A minibinder against a putative gamma-glutamylcyclotransferase

The surface that this binder covers on its target, a putative gamma-glutamylcyclotransferase, takes in two short helical stretches, a loop mixing acidic and hydrophobic residues, and a segment near the N-terminus. The binder has three helices and a C-terminal tail. Structures and outcomes alike are computed rather than measured, with each sequence change judged by how a model rates the predicted interface.

Target sequence: MEQLFSYGTLRSKEVQMRLFNKTLTSTPDQLLGYKLKSLKIEEEFGMADYVVVVPSDNHEDTIHGVVFNVTTEDLAKVDLFESNAYRRVSVKLNSGITAWVYMES

Starting binder: HMTPAERESLRQRIEKHLRGLKKMVSDQLEKVEAGGIDDPAVRQLIEDLKSLRRKIERLLARVSNKEIDLDAAVAELQQLYQEAVNTLAPGT

Structure prediction before any mutation:
């Protein structure tokens, strides 16, 4: 079993059913020292926005999210769905647990 | 009013974005297919990526052949980028 921190779309039960054919139990947690950055796929024509986690110069910056307990197989599926704009990184959460998070590549 | 030169510059920029988006979708499709996961969600992702690639190719052809107004092409390009984000970012 793996721990996965979500700050975005994976918190939706609809998305969970699409990816896993089940809903997941979540536990609130926080990621310290990181911030959300809004990016466009392309800037020229006001293209669709997406949000990424990036390190912050301010150690007090906090991202609020949830932790899921997922199988290695489920995590492999999430990796296939993620575009190359994201990479999966292991971090220590405010609760003290270690979890995966998708960050800017 | 846009000059003829400005209109062709806009066409070329739209084509560049469509080719870039096509490459992004094609690279992701290659990654997903190479992953070897036999799962209904992954099979649906493959079909969604193929459908998106066909839409990109059709718009690129219409832009290149001057068969679509450039304002309409920008709107369609924006919709295709949104579809790509919705298809490829569910893990955040």
């Amino acid at each position: 079993m793996e721990q996965l921190f979500s700050y975005g779309t994976l918190r939706s039960k609809e998305v969970q059913m699409r990816l896993f054919n089940k809903t997941l139990t979540s536990t609130p947690d926080q990621l310290l020292g990181y911030k959300l950055k809004s990016l466009k796929i392309e800037e020229e024509f006001g293209m669709a926005d997406y949000v990424v986690v990036v390190p912050s110069d301010n150690h007090e910056d906090t991202i609020h999210g949830v932790v899921f307990n997922v199988t290695t197989e489920d995590l492999a599926k999430v990796d296939l769905f993620e575009s190359n704009a994201y990479r999966r990184v292991s971090v220590k959460l405010n609760s003290g647990i270690t979890a995966w998070v998708y960050m800017e590549s | 009013h846009m000059t003829p030169a400005e209109r062709e510059s806009l066409r070329q920029r739209i084509e560049k974005h469509l080719r870039g988006l096509k490459k992004m979708v094609s690279d992701q499709l290659e990654k997903v297919e190479a992953g070897g996961i036999d799962d209904p969600a992954v099979r649906q992702l493959i079909e969604d990526l193929k459908s998106l690639r066909r839409k990109i190719e059709r718009l690129l052809a219409r832009v290149s052949n001057k068969e679509i107004d450039l304002d309409a092409a920008v709107a369609e390009l924006q919709q295709l980028y949104q579809e790509a984000v919705n298809t490829l970012a569910p893990g955040t």

Each design is made from, and compared with, the best one so far, called the template. Replacements are always in the binder.

What happens with L45D/Q78L, when the binder's Leu45 rests on target Phe81, and its Gln78 touches target Met47 and hydrogen-bonds to the Phe45 backbone? The design ranks far lower, with no reliable placement on the target. A charge beside an aromatic ring or the loss of a hydrogen-bonding amide could each be responsible.

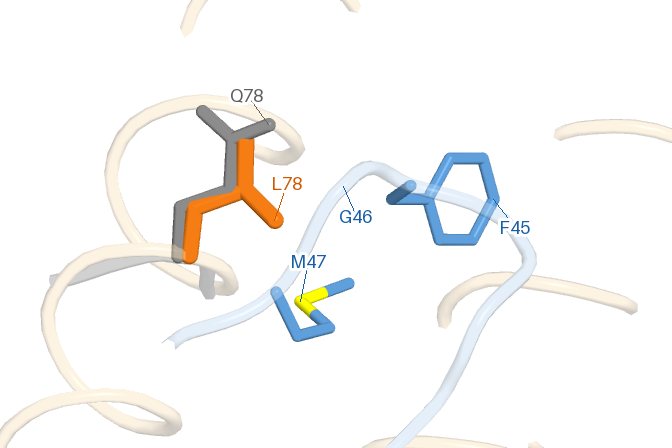
Q78L overlaid on the template's pose near Phe45, Gly46 and Met47, with the old side chain gray, the new one orange and target residues blue. Each close-up shows one of several predicted models, with close polar atoms joined by dashes; some don't hold up in repeat predictions, and the text doesn't count them.

How does Y81K fare, given that binder Tyr81 lies against target Ile41, Glu42 and Met47? It ranks about the same, and the template stays. Lysine only grazes Met47, while hydrogen bonds are gained and lost elsewhere, so the ring appears dispensable.

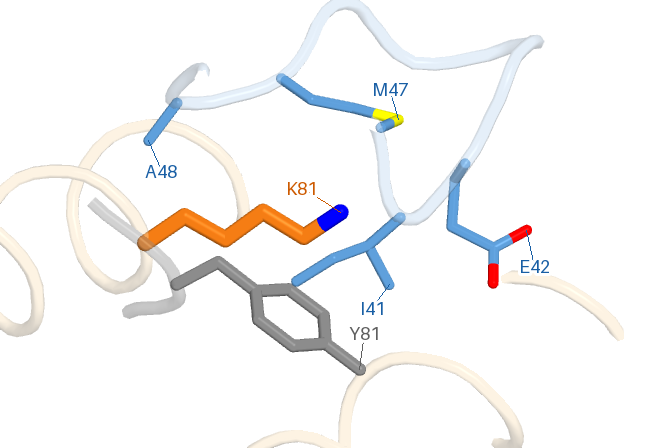
Y81K beside target Ile41, Glu42, Met47 and Ala48.

Binder Arg13 and Asp39 form salt bridges with target Glu44 and Lys77, respectively. What does R13G/D39N do? It is predicted to destabilize the complex greatly, leaving the binder's position uncertain. Both charge pairs are removed, and glycine may also weaken the first helix.

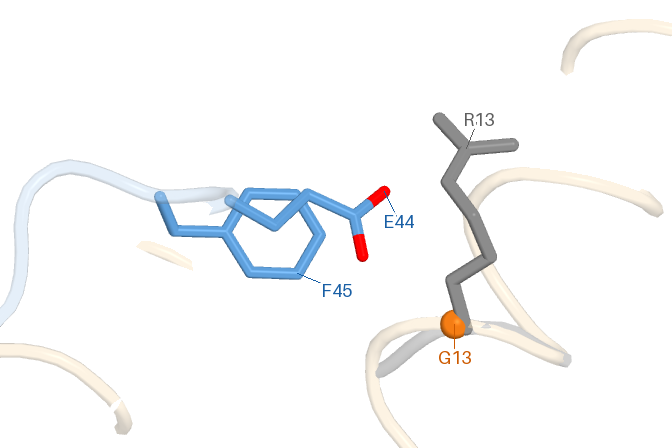
R13G overlaid on the template's pose near target Glu44 and Phe45.

What follows from K31E, where binder Lys31 touches target Leu80 and hydrogen-bonds to the backbone of Asp79 and Glu82? This single replacement ranks far worse, and no convincing complex emerges. Backbone carbonyls at the end of a target helix suit a positive donor, and glutamate probably repels both them and the nearby acids.

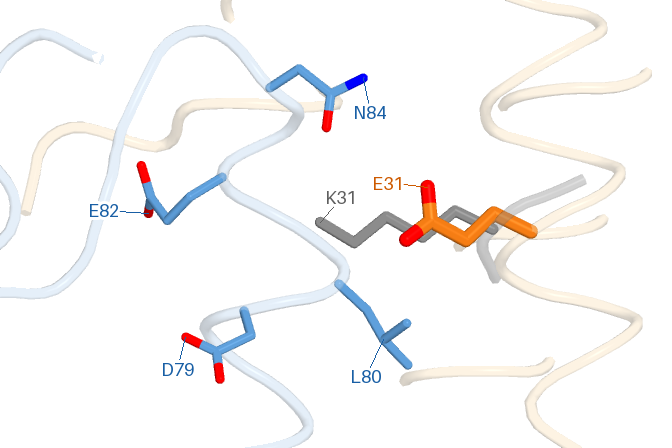
K31E with target Asp79, Leu80, Glu82 and Asn84.

Binder Ala41 touches target Leu19, and the backbone of binder Thr87 bonds to target Arg18. How does A41V/T87Y compare? It is inferior by the score. Valine adds contact with Phe81 and tyrosine leans on Arg18, but binder Ile37 and Asp39 pack less against the helix carrying target Lys77. The added bulk may shift the binder.

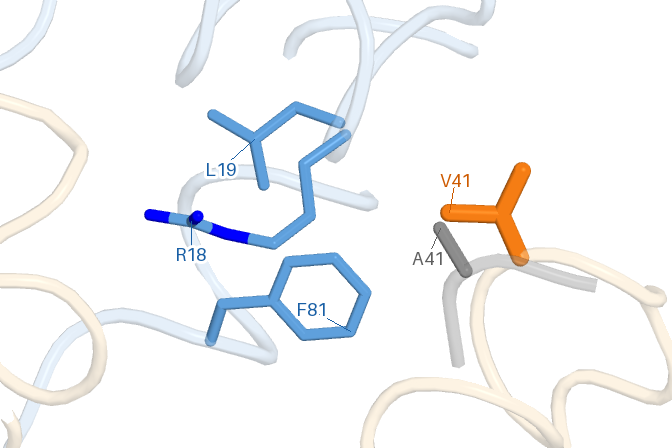
A41V near target Arg18, Leu19 and Phe81.

What of V32M/T92N, with binder Val32 against target Leu80 and the terminal Thr92 bonded through its backbone to target Ser6, Tyr7 and Gly8? The pair is predicted to diminish binding sharply, and the model finds no dependable arrangement. Methionine may be too long, or asparagine may unsettle the tail.

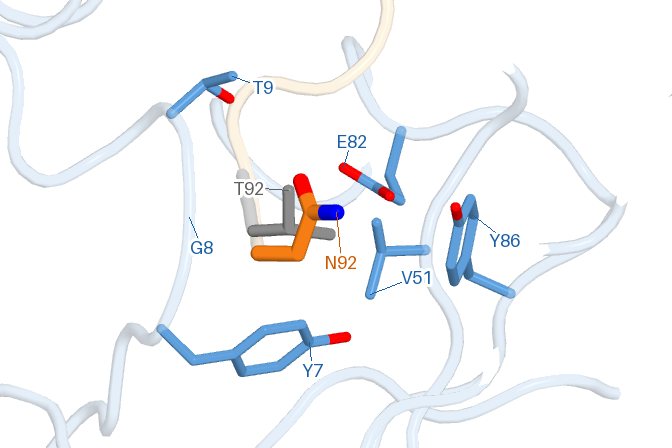
T92N among target residues including Tyr7, Gly8, Thr9 and Glu82.

Where does D39T/L77F rank, when binder Asp39 pairs with target Lys77 and binder Leu77 meets target Phe45 and Met47? It ranks far lower, without a well-defined binding position. Threonine cannot keep the salt bridge, and phenylalanine may crowd the loop. Both designs that neutralize Asp39 fare badly, though neither isolates it.

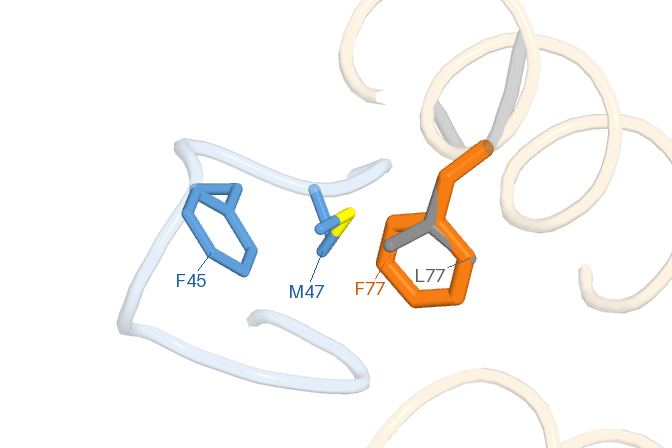
L77F overlaid on the template's pose near target Phe45 and Met47.

Binder Gln28 hydrogen-bonds to the backbone of target Leu80 and Glu82, while binder Asn86 only brushes target Arg18. What comes of Q28E/N86D? The design is far inferior by the score, and its docking is uncertain. Glutamate cannot donate to backbone carbonyls, which seems the likelier cause, although Asp86 may contribute.

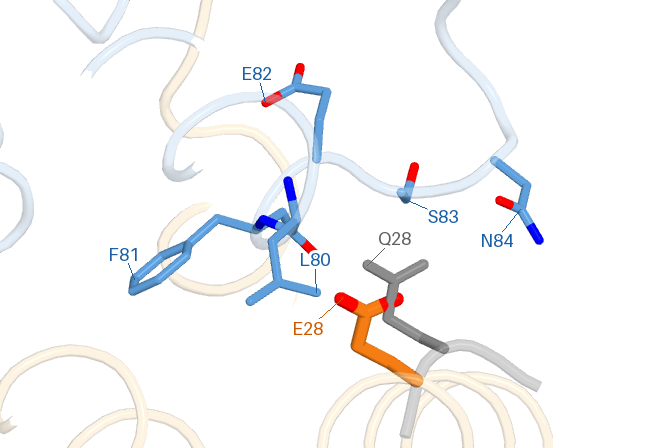
Q28E beside the target stretch from Leu80 to Asn84.

How does H17K/Q82V compare, given that binder His17 touches target Glu42 and Phe45 and bonds to Glu44, and binder Gln82 touches target Ala48? The ranking is essentially unchanged, and the template is kept. Lysine retains the packing and trades the Glu44 bond for a salt bridge to Glu42, while valine hardly reaches Ala48. The gains and losses may cancel.

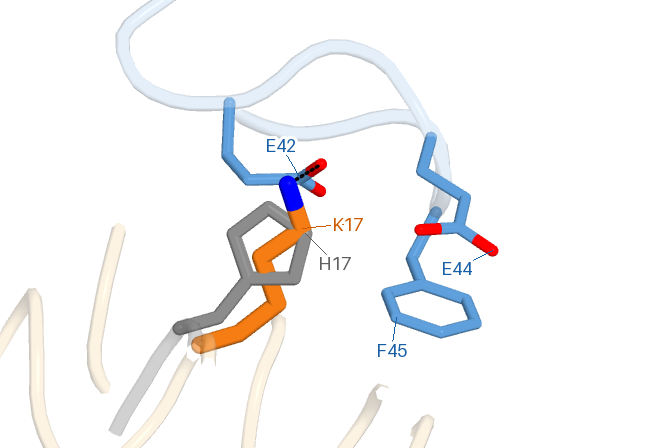
H17K with target Glu42, Glu44 and Phe45.

What does Y81Q/T92S do, with binder Tyr81 on target Ile41, Glu42 and Met47, and binder Thr92 along target residues 6 to 8? It ranks higher and becomes the template. Gln81 keeps contact with Met47. Ser92 touches Leu10 and Tyr102 and hydrogen-bonds to Glu82, and the tail gains backbone bonds to target Phe81 and Gly8. The smaller terminal residue may seat the tail better, but the credit belongs to the pair.

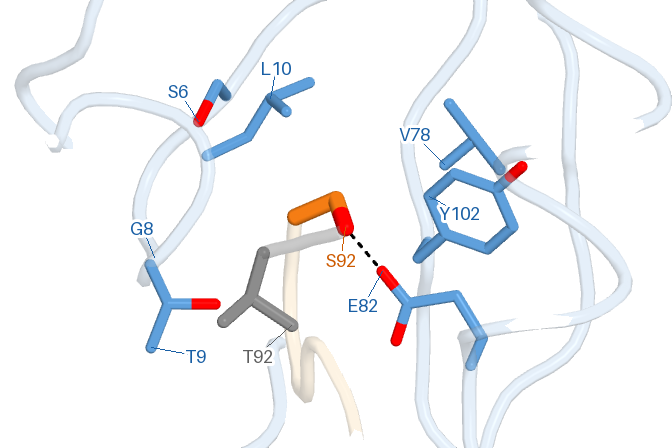
T92S among target residues including Ser6, Leu10, Glu82 and Tyr102.

In this template, binder Ala89 shares a backbone bond with target Phe81, and binder Pro90 touches target Tyr86. What is the effect of A89V/P90G? It is predicted to stabilize the complex, and both replacements are carried forward. Valine packs against Phe81 and Glu82 and adds a backbone bond to Ser83, while glycine bonds to Thr9. Unlike proline, glycine offers a backbone NH and bends freely, which plausibly helps the tail fit.

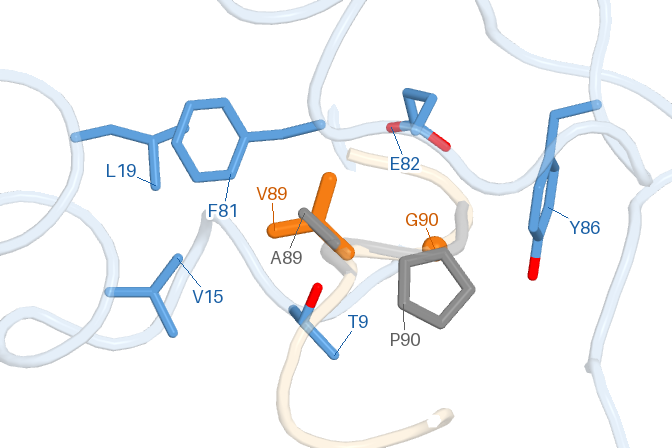
A89V/P90G with target Thr9, Leu19, Phe81, Glu82 and Tyr86.

Binder Val32 and Leu45 cover target Leu80 and Phe81, respectively. How does V32Q/L45M fare? It ranks far worse, with no trustworthy model of the complex. A polar amide and a more flexible chain may both fit this hydrophobic patch less snugly.

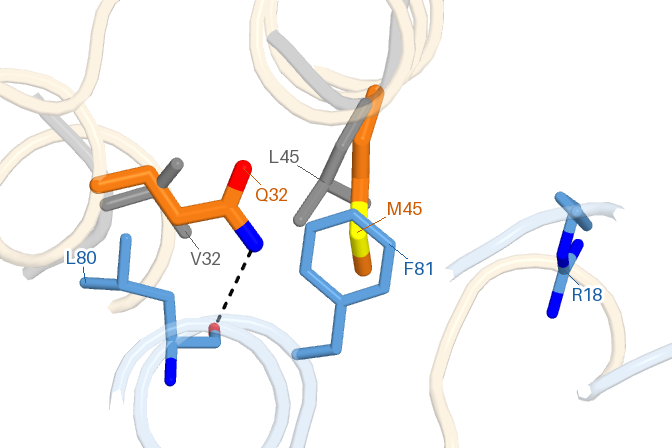
V32Q/L45M near target Arg18, Leu80 and Phe81.

What about K31R/A41K, now that binder Lys31 also bonds to target Asn84, and binder Ala41 touches target Leu19 and Phe81? The design is predicted to diminish binding greatly. Arginine keeps the backbone bonds to Asp79 and Glu82 but loses Leu80 and Asn84. Lys41 leaves the hydrophobic patch for Arg18 and Asn21. Either lost packing or the new charge beside Arg18 could explain the fall.

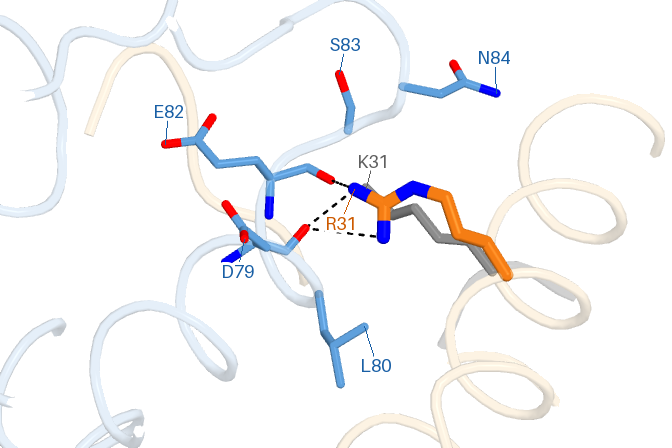
K31R with target Asp79, Leu80, Glu82 and Asn84.

Binder Val42 sits against target Lys77 and Leu80. Where does V42A rank? It ranks lower. Alanine makes only glancing contact with Leu80 and Phe81, and binder Gln28 loses its bond to the Leu80 backbone. Valine's extra methyl groups apparently fill space that steadies this region.

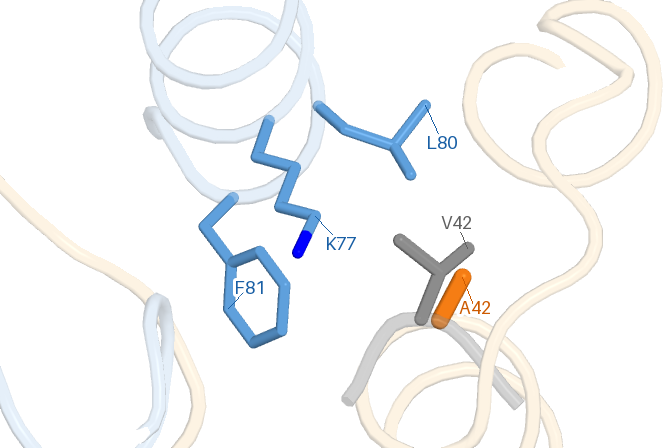
V42A near target Lys77, Leu80 and Phe81.

What does E76Q do, when binder Glu76 has no lasting contact with the target? The score hardly moves, so the template stands. Glutamine likewise stays clear of the target, and a new bond from binder Gln81 to the Met47 backbone brings no evident benefit.

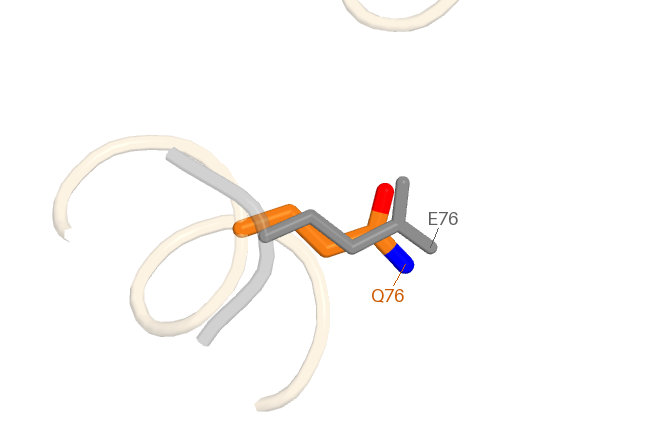
E76Q, with no target residue close enough to be drawn.

And what does A84F do, when binder Ala84 also has no lasting contact with the target? It is predicted to boost binding and becomes the template. The ring reaches target Ile41, binder Met24 joins it there, and binder Leu88 gains contact with target Phe81. Covering more hydrophobic surface probably outweighs the lost backbone bond between binder Val89 and target Ser83.

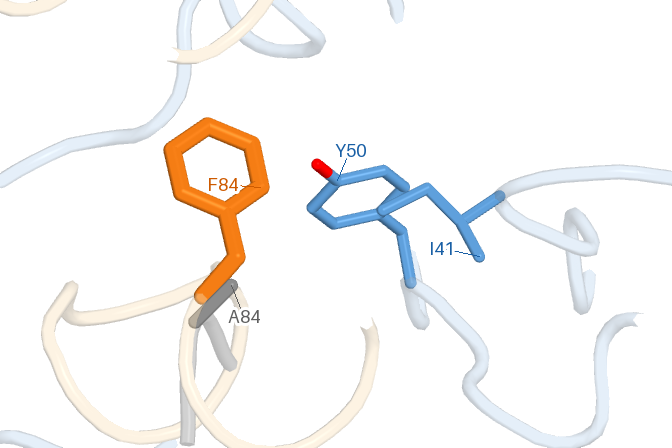
A84F beside target Ile41 and Tyr50.

Binder Lys31 bonds to target Asp79, Glu82 and Asn84 and touches Leu80, while binder Leu45 rests on target Phe81. What comes of K31S/L45I? It is far inferior by the score, and the binder cannot be placed with confidence. Serine presumably lacks lysine's reach and charge, and isoleucine's different branching may also matter.

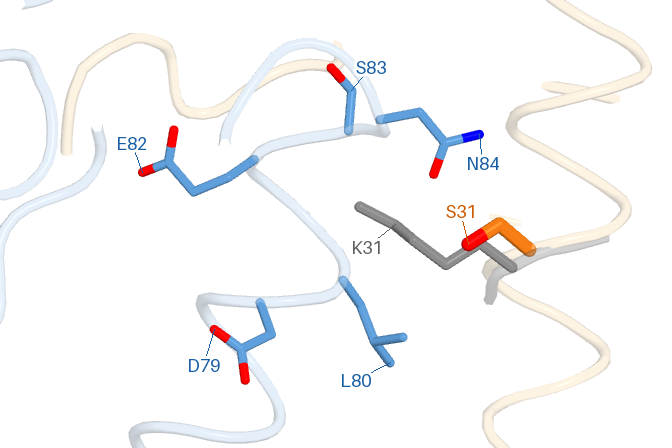
K31S with target Asp79, Leu80, Glu82 and Asn84.

How does N86Q/V89H fare, with binder Asn86 skimming target Arg18 and binder Val89 against target Leu19, Phe81 and Glu82? It ranks worse. Gln86 makes no steady contact, and histidine keeps the Phe81 backbone bond but exchanges Glu82 for Val15. Binder Lys31, Ala41 and Thr87 also lose contacts, suggesting that the larger, more polar ring may disturb its surroundings.

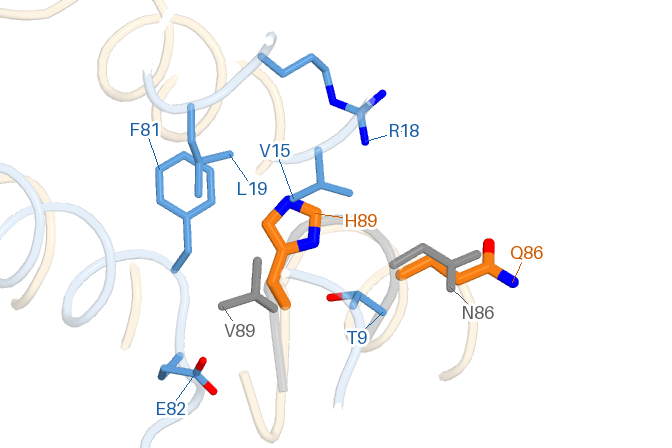
N86Q/V89H near target Val15, Arg18, Leu19, Phe81 and Glu82.

The best design overall carries Y81Q/A84F/A89V/P90G/T92S. It ranks far higher than the starting binder, and its interface is predicted with confidence.

Final binder: HMTPAERESLRQRIEKHLRGLKKMVSDQLEKVEAGGIDDPAVRQLIEDLKSLRRKIERLLARVSNKEIDLDAAVAELQQLQQEFVNTLVGGS

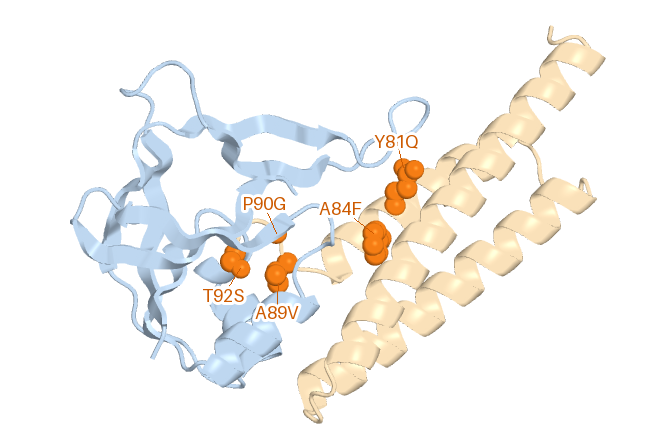
The whole final complex, with the target pale blue, the binder pale orange and side chains that differ from the start as orange spheres.

The predictions favor a binder that covers target Leu19, Leu80 and Phe81 with closely fitted hydrophobic side chains: Val32, Ala41, Val42 and Leu45. Only Val42 is tested alone, but every design altering this group ranks lower. Beside it, they favor binder Lys31 and Gln28 as hydrogen-bond donors to the target backbone from Asp79 to Asn84, and Asp39 opposite target Lys77.

At the target's acidic and hydrophobic loop, the favored design surrounds Phe45 with binder Leu10, Ile14, Val74 and Leu77, pairs Arg13 with Glu44, and bonds Gln78 to the backbone. An aromatic ring at binder position 84, reaching target Ile41, is the one improvement traced to a single replacement. Binder positions 17, 76, 81 and 82 appear more tolerant. In the tail, the predictions favor a compact hydrophobe at 89 followed by small residues, Gly90, Gly91 and Ser92, whose backbone can bond along the target's N-terminal segment.

The predictions argue most directly against an acid at binder position 31 and against shrinking Val42. With less certainty, since these replacements come in pairs, they also disfavor an acid at 28, loss of either salt bridge, and larger or more polar side chains at 32, 41, 45 and 89.